Fitting a minibinder to a DinB family protein

A tryptophan sits in a loop of our target, a bacterial DinB family protein, and the first helix of a 92-residue minibinder lies against it. Around it, other loops, strands and helices complete the site. All the structures and binding outcomes here come from computation, not experiment.

The target sequence: MTKTEILQLLQDTKSFTIPCFDLSNIELNKNYGDGKWTIRQILHHLTDTEYLFVGRLKKIMAEPKQVIWAFNQDEWNETFDYINESLTSKKELYSLCREMNRELIEKYYDQFKDKEFVHSITGLRTLQMEFEKVALHNYSHNEQIMKALALCIK

The starting binder: ATAEELAHIRDLVPVVRANWDDNLASGKRFAAPDLESAINASAGDPVDAQVIRDLLTGTDDENEAQFRKVIYQLAHFLYPNFPDADIDRLLQ

In silico complex, binder last:
Amino acid sequence: MTKTEILQLLQDTKSFTIPCFDLSNIELNKNYGDGKWTIRQILHHLTDTEYLFVGRLKKIMAEPKQVIWAFNQDEWNETFDYINESLTSKKELYSLCREMNRELIEKYYDQFKDKEFVHSITGLRTLQMEFEKVALHNYSHNEQIMKALALCIK
Amino acid sequence: ATAEELAHIRDLVPVVRANWDDNLASGKRFAAPDLESAINASAGDPVDAQVIRDLLTGTDDENEAQFRKVIYQLAHFLYPNFPDADIDRLLQ
Repeated sequence: MTKTEILQLLQDTKSFTIPCFDLSNIELNKNYGDGKWTIRQILHHLTDTEYLFVGRLKKIMAEPKQVIWAFNQDEWNETFDYINESLTSKKELYSLCREMNRELIEKYYDQFKDKEFVHSITGLRTLQMEFEKVALHNYSHNEQIMKALALCIK
Repeated sequence: ATAEELAHIRDLVPVVRANWDDNLASGKRFAAPDLESAINASAGDPVDAQVIRDLLTGTDDENEAQFRKVIYQLAHFLYPNFPDADIDRLLQ
């Protein structure tokens, strides 16, 4: 993806995700399939992933030879009780971290897009690939939310 | 490799293995009824999506080959002249 495409997708995914925090408890407890996450679990995951991206992007930009460890999303979901935990303050946290990630990408894409790091699962990567992941990860989870609400996927 | 370089990579292998095994088991559990949605949620671009798809659909031997590739890339990223033979011995 180009820089412009990434920034547009960040905005489009935010525009869908933000209102989802205001869904009723009945809606938040819907899932996108048997044994799959509820919307509440997805929103907690999106929020926590967004702030992890802020730290990850900054470390890769600022420090040499970064090794980035995969985090286990199911262990986070279980440990922090995403199925029952209140989304209080998560909308604001998601929004602030999204703006920080957008600003980092807008400011530093051209300077650092080719900077390398190693991911514990996927191996050698560039920061440009990680910039794309911030947007594409949210897009994919928004599709899961749409399924859970029985909306058309576009 | 120097003794310090060899000790460093030797100590990292089990840490990467633990992280790898934990995430792969979790990813397979998450993907079971909807592989495409799980791949899309985990991947940042088409290259990452293909790696994740291969891991989630691969045999144990194919997945071990990807783990070894990650260790080779890690060792050479940290120490560009780290001999492949030393990596092979660590991965026996």

That tryptophan is the target's Trp69. The binder's first helix also reaches the target's Ala70, Asn72 and Ile121, while its fourth helix covers the strands carrying target residues Val118 and Leu124. Every substitution is in the binder, and each variant is built on the best design so far.

Relative to the start, N23D, N40L and L74V together weaken the predicted association. Originally, binder Asn23 rests against the target's Ala70, Asn72 and Ile121, the backbone of binder Asn40 hydrogen-bonds to target Ser140, and binder Leu74 meets target Val67 and Val118. The variant cannot be placed reliably, so the cause stays unclear, and the starting design stands.

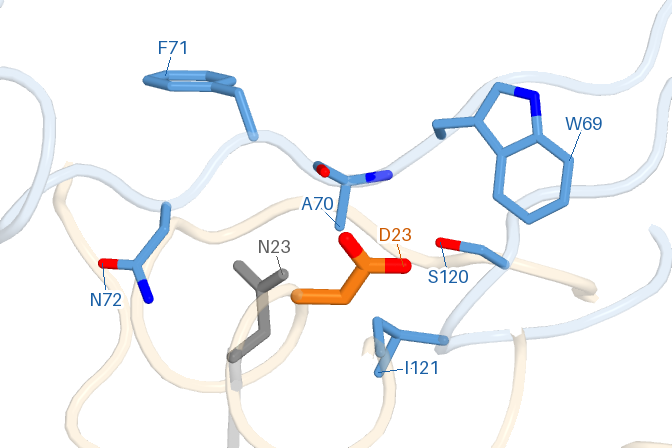
N23D laid onto the earlier pose near target Ala70, Asn72 and Ile121, with the old side chain gray, the new one orange and target residues blue. Dashes in these pictures mark polar contacts in a single prediction; the description keeps to bonds found in a majority of the models.

The P33I variant is predicted to bind better. Both side chains lie against the target's Lys36, but binder Asp34 now forms a salt bridge with that lysine instead of target Lys147, and binder Phe30 loses its hold on target Lys36 and Trp37. Removing a rigid proline may let the end of the first helix settle differently. P33I is kept.

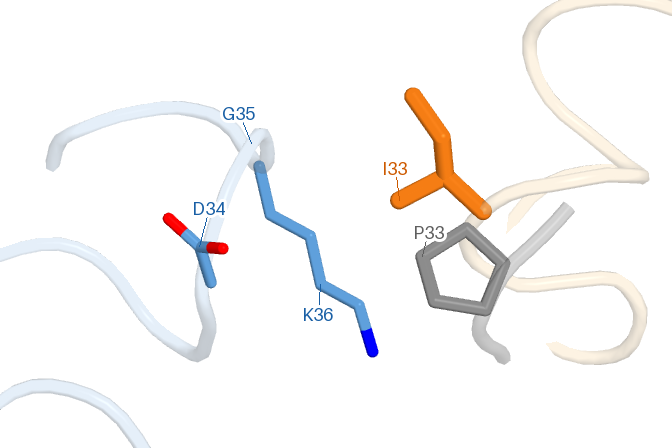
P33I beside the target's Asp34, Gly35 and Lys36.

For N23W, the computed verdict is strongly favorable. In the first helix, an asparagine touching the target's Ala70 and Asn72 gives way to a tryptophan spanning its Ala70 and Ile121. Some hydrogen bonding to target Asn72 disappears, but covering those nonpolar side chains with a broad ring plausibly more than repays it. N23W is carried forward.

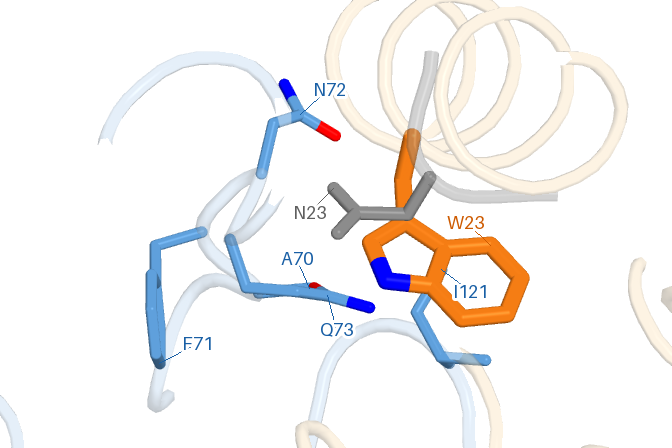
N23W among the target's Ala70, Asn72 and Ile121.

Following V15A, D48N and I52Q, the binder is expected to hold the target less tightly. The shorter Ala15 hardly reaches target Trp69. In the binder's third helix, Asn48 hydrogen-bonds to target Thr122 but gives up the aspartate's salt bridge to target Arg125, and Gln52 loses the isoleucine's packing on that threonine. Any of these losses could matter, and the set is dropped.

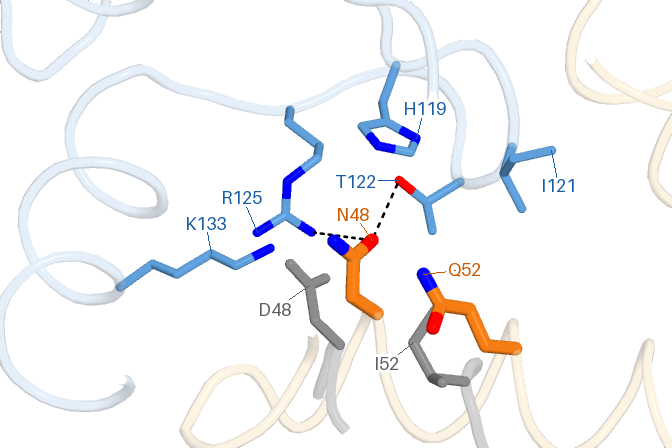
D48N and I52Q near the target's Ile121, Thr122 and Arg125.

The verdict on D22T with F77D is greatly reduced predicted binding. Binder Asp22 only grazes target Asn72, and threonine makes no lasting contact there. Phe77, in the binder's fourth helix, nestles among the target's Lys65, Glu116, Phe117, Val118 and Leu124. Aspartate pairs with the lysine, but surrenders most of that packing and brings a negative charge near the glutamate. F77D is the likelier cause, though it is not tested alone. Neither is kept.

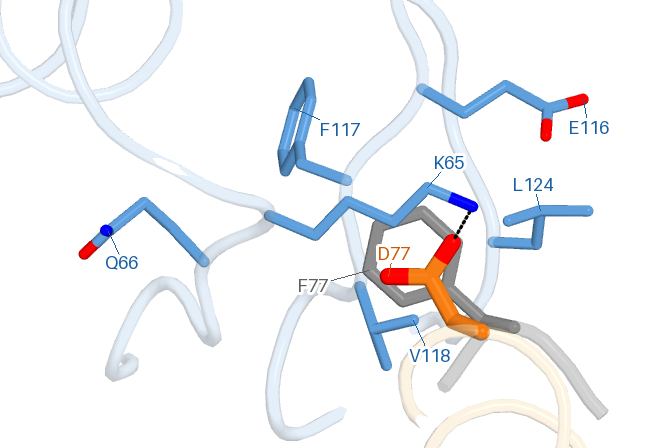
F77D among the target's Lys65, Glu116, Phe117, Val118 and Leu124.

Compared with the best design so far, N40S and S42L weaken the modelled association. In the binder's second helix, Ser40 only brushes target Ser140, where asparagine packs against it, and Leu42 cannot make the serine's hydrogen bond to target Gln73. Lost reach and lost polarity may both contribute, and the pair is set aside.

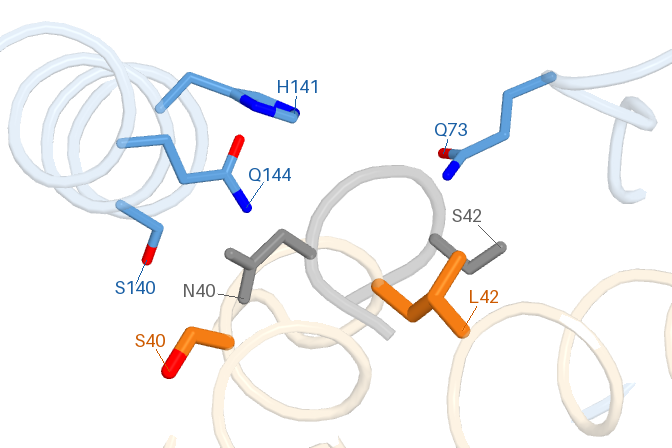
N40S and S42L near the target's Gln73 and Ser140.

The variant with L35M, I52W and Q73F is predicted to bind far worse. Beforehand, binder Leu35 has no stable target contact, Ile52 leans on target Thr122, and binder Gln73 hydrogen-bonds to the backbone of target Leu124. Tryptophan might crowd the threonine, and a phenylalanine side chain cannot make that bond, but with no trustworthy pose these remain guesses. All three are discarded.

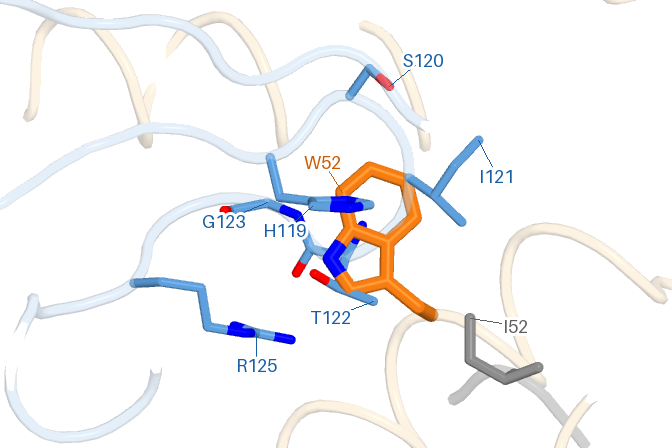
I52W laid onto the earlier pose near the target's Ile121, Thr122 and Arg125.

For W23F, Q66R and V70L, the predicted verdict is strongly unfavorable. Binder Phe23 still touches the target's Ala70 and Ile121, albeit with a smaller ring. In the binder's fourth helix, Arg66 loses the glutamine's hydrogen bond to the backbone of target Ile121, and Leu70 merely skims target Ser120, which valine packs against. The damage cannot be assigned to one substitution, and none is kept.

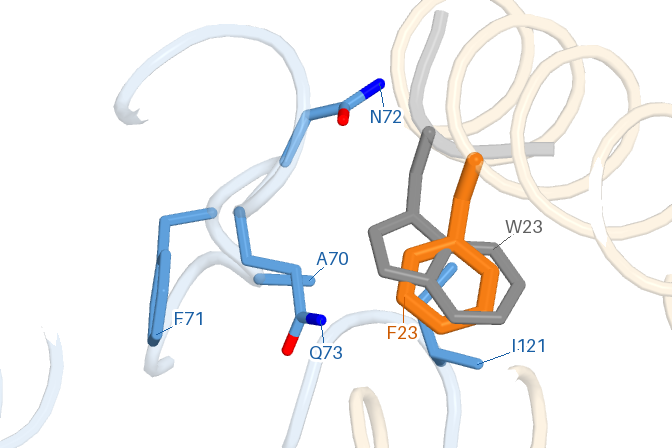
W23F beside the target's Ala70 and Ile121.

After N40Y and D48N, the binder is expected to bind less tightly. Tyrosine rests on target Ser140 much as asparagine does. Binder Asn48 trades the salt bridge with target Arg125 for hydrogen bonds to it and to target Thr122, while binder Asp45 picks up the arginine. Both variants containing D48N fare worse, which suggests that the charge matters without isolating it. The best design so far is unchanged.

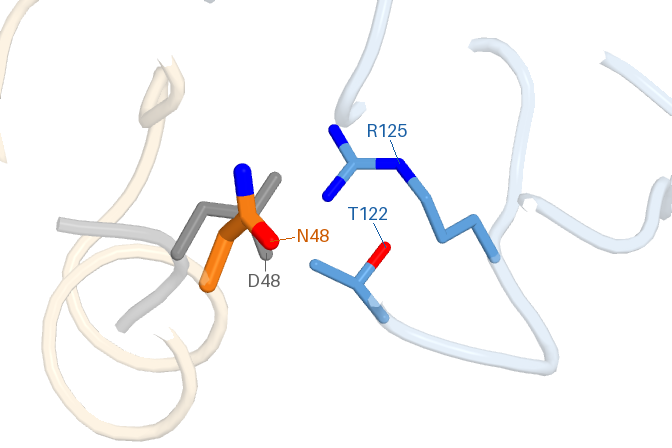
D48N with the target's Thr122 and Arg125.

The computed verdict on G27W is sharply reduced binding. Glycine makes no steady target contact from this spot in the first helix, while the new ring lies against target Gln73. Binder Phe30 leaves target Trp37, and binder Ser26 exchanges packing for hydrogen bonds. With the binder's Trp23 one turn away, there may be too little room for another bulky ring. This variant is dropped.

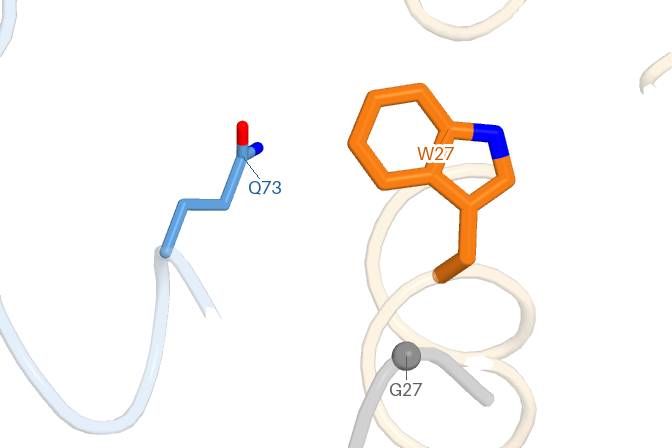
G27W next to the target's Gln73.

Relative to the best design so far, W20M and S37D strengthen the predicted association. Binder Met20 preserves the tryptophan's contact with target Ile121 using a slimmer, flexible side chain. In the second helix, binder Asp37 retains the serine's hydrogen bonds to the target's Tyr32 and Gln144 and adds packing against the tyrosine. Either could supply the gain, and both go forward.

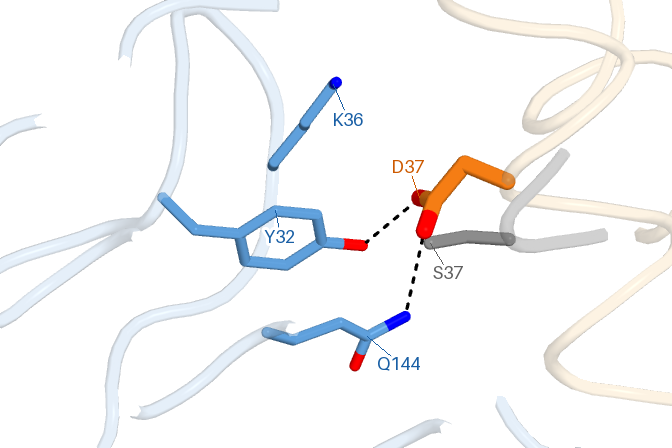
S37D near the target's Tyr32, Lys36 and Gln144, with the old binder laid onto the new pose.

The F30R variant binds about equally well in the prediction. Like phenylalanine, arginine at this first-helix position lies along the target's Trp37 and Gln73. It also forms a salt bridge with target Asp74, but binder Arg29 loses its own bridge to that residue, so the exchange may simply cancel. The binder keeps Phe30.

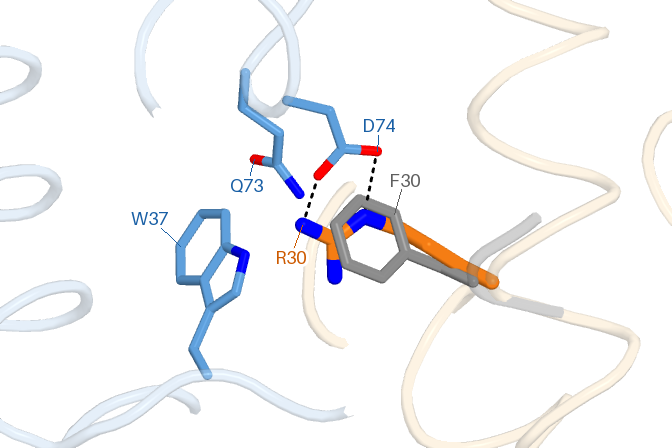
F30R beside the target's Trp37, Gln73 and Asp74.

For W23Q, the modelled verdict is unfavorable. Glutamine still touches the target's Ala70 and Ile121 and even adds a hydrogen bond to the backbone of target Phe71, though binder Ser26 and Asn40 lose hydrogen bonds elsewhere. A narrow polar side chain probably covers this nonpolar patch less well than tryptophan does. W23Q is not kept.

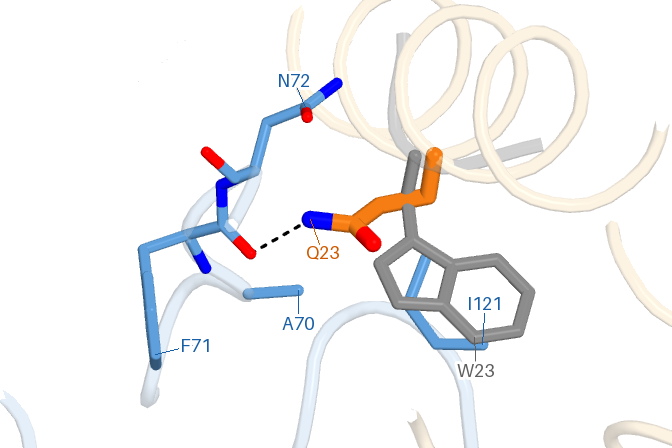
W23Q among the target's Ala70, Phe71 and Ile121.

Following V15Q, W23N and G27W, the binder is predicted to bind more tightly. Binder Gln15 stays against target Trp69, as valine does. Binder Asn23 leaves the target's Ala70 and Ile121 for its Asn72, and binder Trp27 now reaches target Ile121 from where glycine offered nothing.

Earlier, that same ring met target Gln73 instead. A reasonable inference is that shrinking binder residue 23 frees room for a tryptophan on the next turn to take over the isoleucine, although the binder's Gln15, Met20 and Asp37 also differ from that earlier variant. All three substitutions are carried forward.

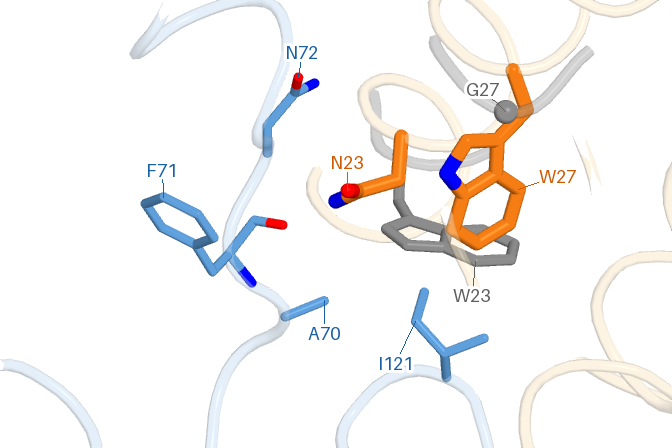
W23N and G27W near the target's Ala70, Asn72 and Ile121.

The verdict on D37Y is essentially unchanged predicted binding. Tyrosine gives up the aspartate's hydrogen bond and packing with target Tyr32, stays against target Lys36, and hydrogen-bonds to the backbone of target Trp37. This looks like an even trade, and the binder keeps Asp37.

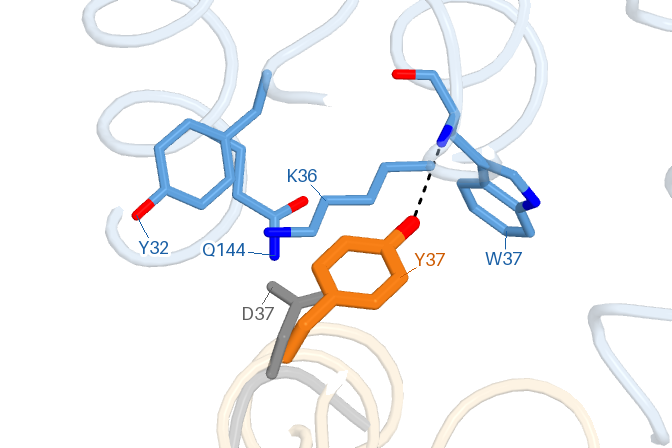
D37Y beside the target's Tyr32, Lys36 and Trp37.

The best design overall carries V15Q, W20M, G27W, P33I and S37D, with position 23 back at its original asparagine. It is predicted to bind far better than the start, with a confidently modelled interface.

Its sequence: ATAEELAHIRDLVPQVRANMDDNLASWKRFAAIDLEDAINASAGDPVDAQVIRDLLTGTDDENEAQFRKVIYQLAHFLYPNFPDADIDRLLQ

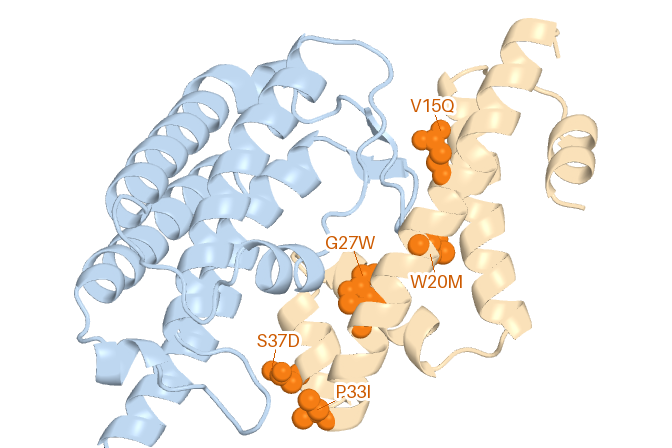
The whole final complex, with the target pale blue, the binder pale orange and side chains that differ from the start as orange spheres.

The predictions favor a binder whose first helix covers the target's Trp69 and Ile121. Binder Leu12, Gln15, Val16 and Asn19 surround the tryptophan. The isoleucine is best served by a single tryptophan from binder position 23 or 27, most successfully Trp27 alongside Asn23 and Met20. Further along the binder, isoleucine is preferred to proline at 33, position 30 accepts phenylalanine or arginine, and 37 accepts hydrogen-bonding aspartate or tyrosine.

On evidence from combined substitutions, the predictions also favor keeping the binder's nonpolar Leu74 and Phe77 over target Val118, its acidic Asp48 facing target Arg125, and its Gln66 and Gln73 bonded to the target backbone. They argue against tryptophans at both 23 and 27, a negative charge at 77, and bulkier replacements for the binder's Ile52 and Val70.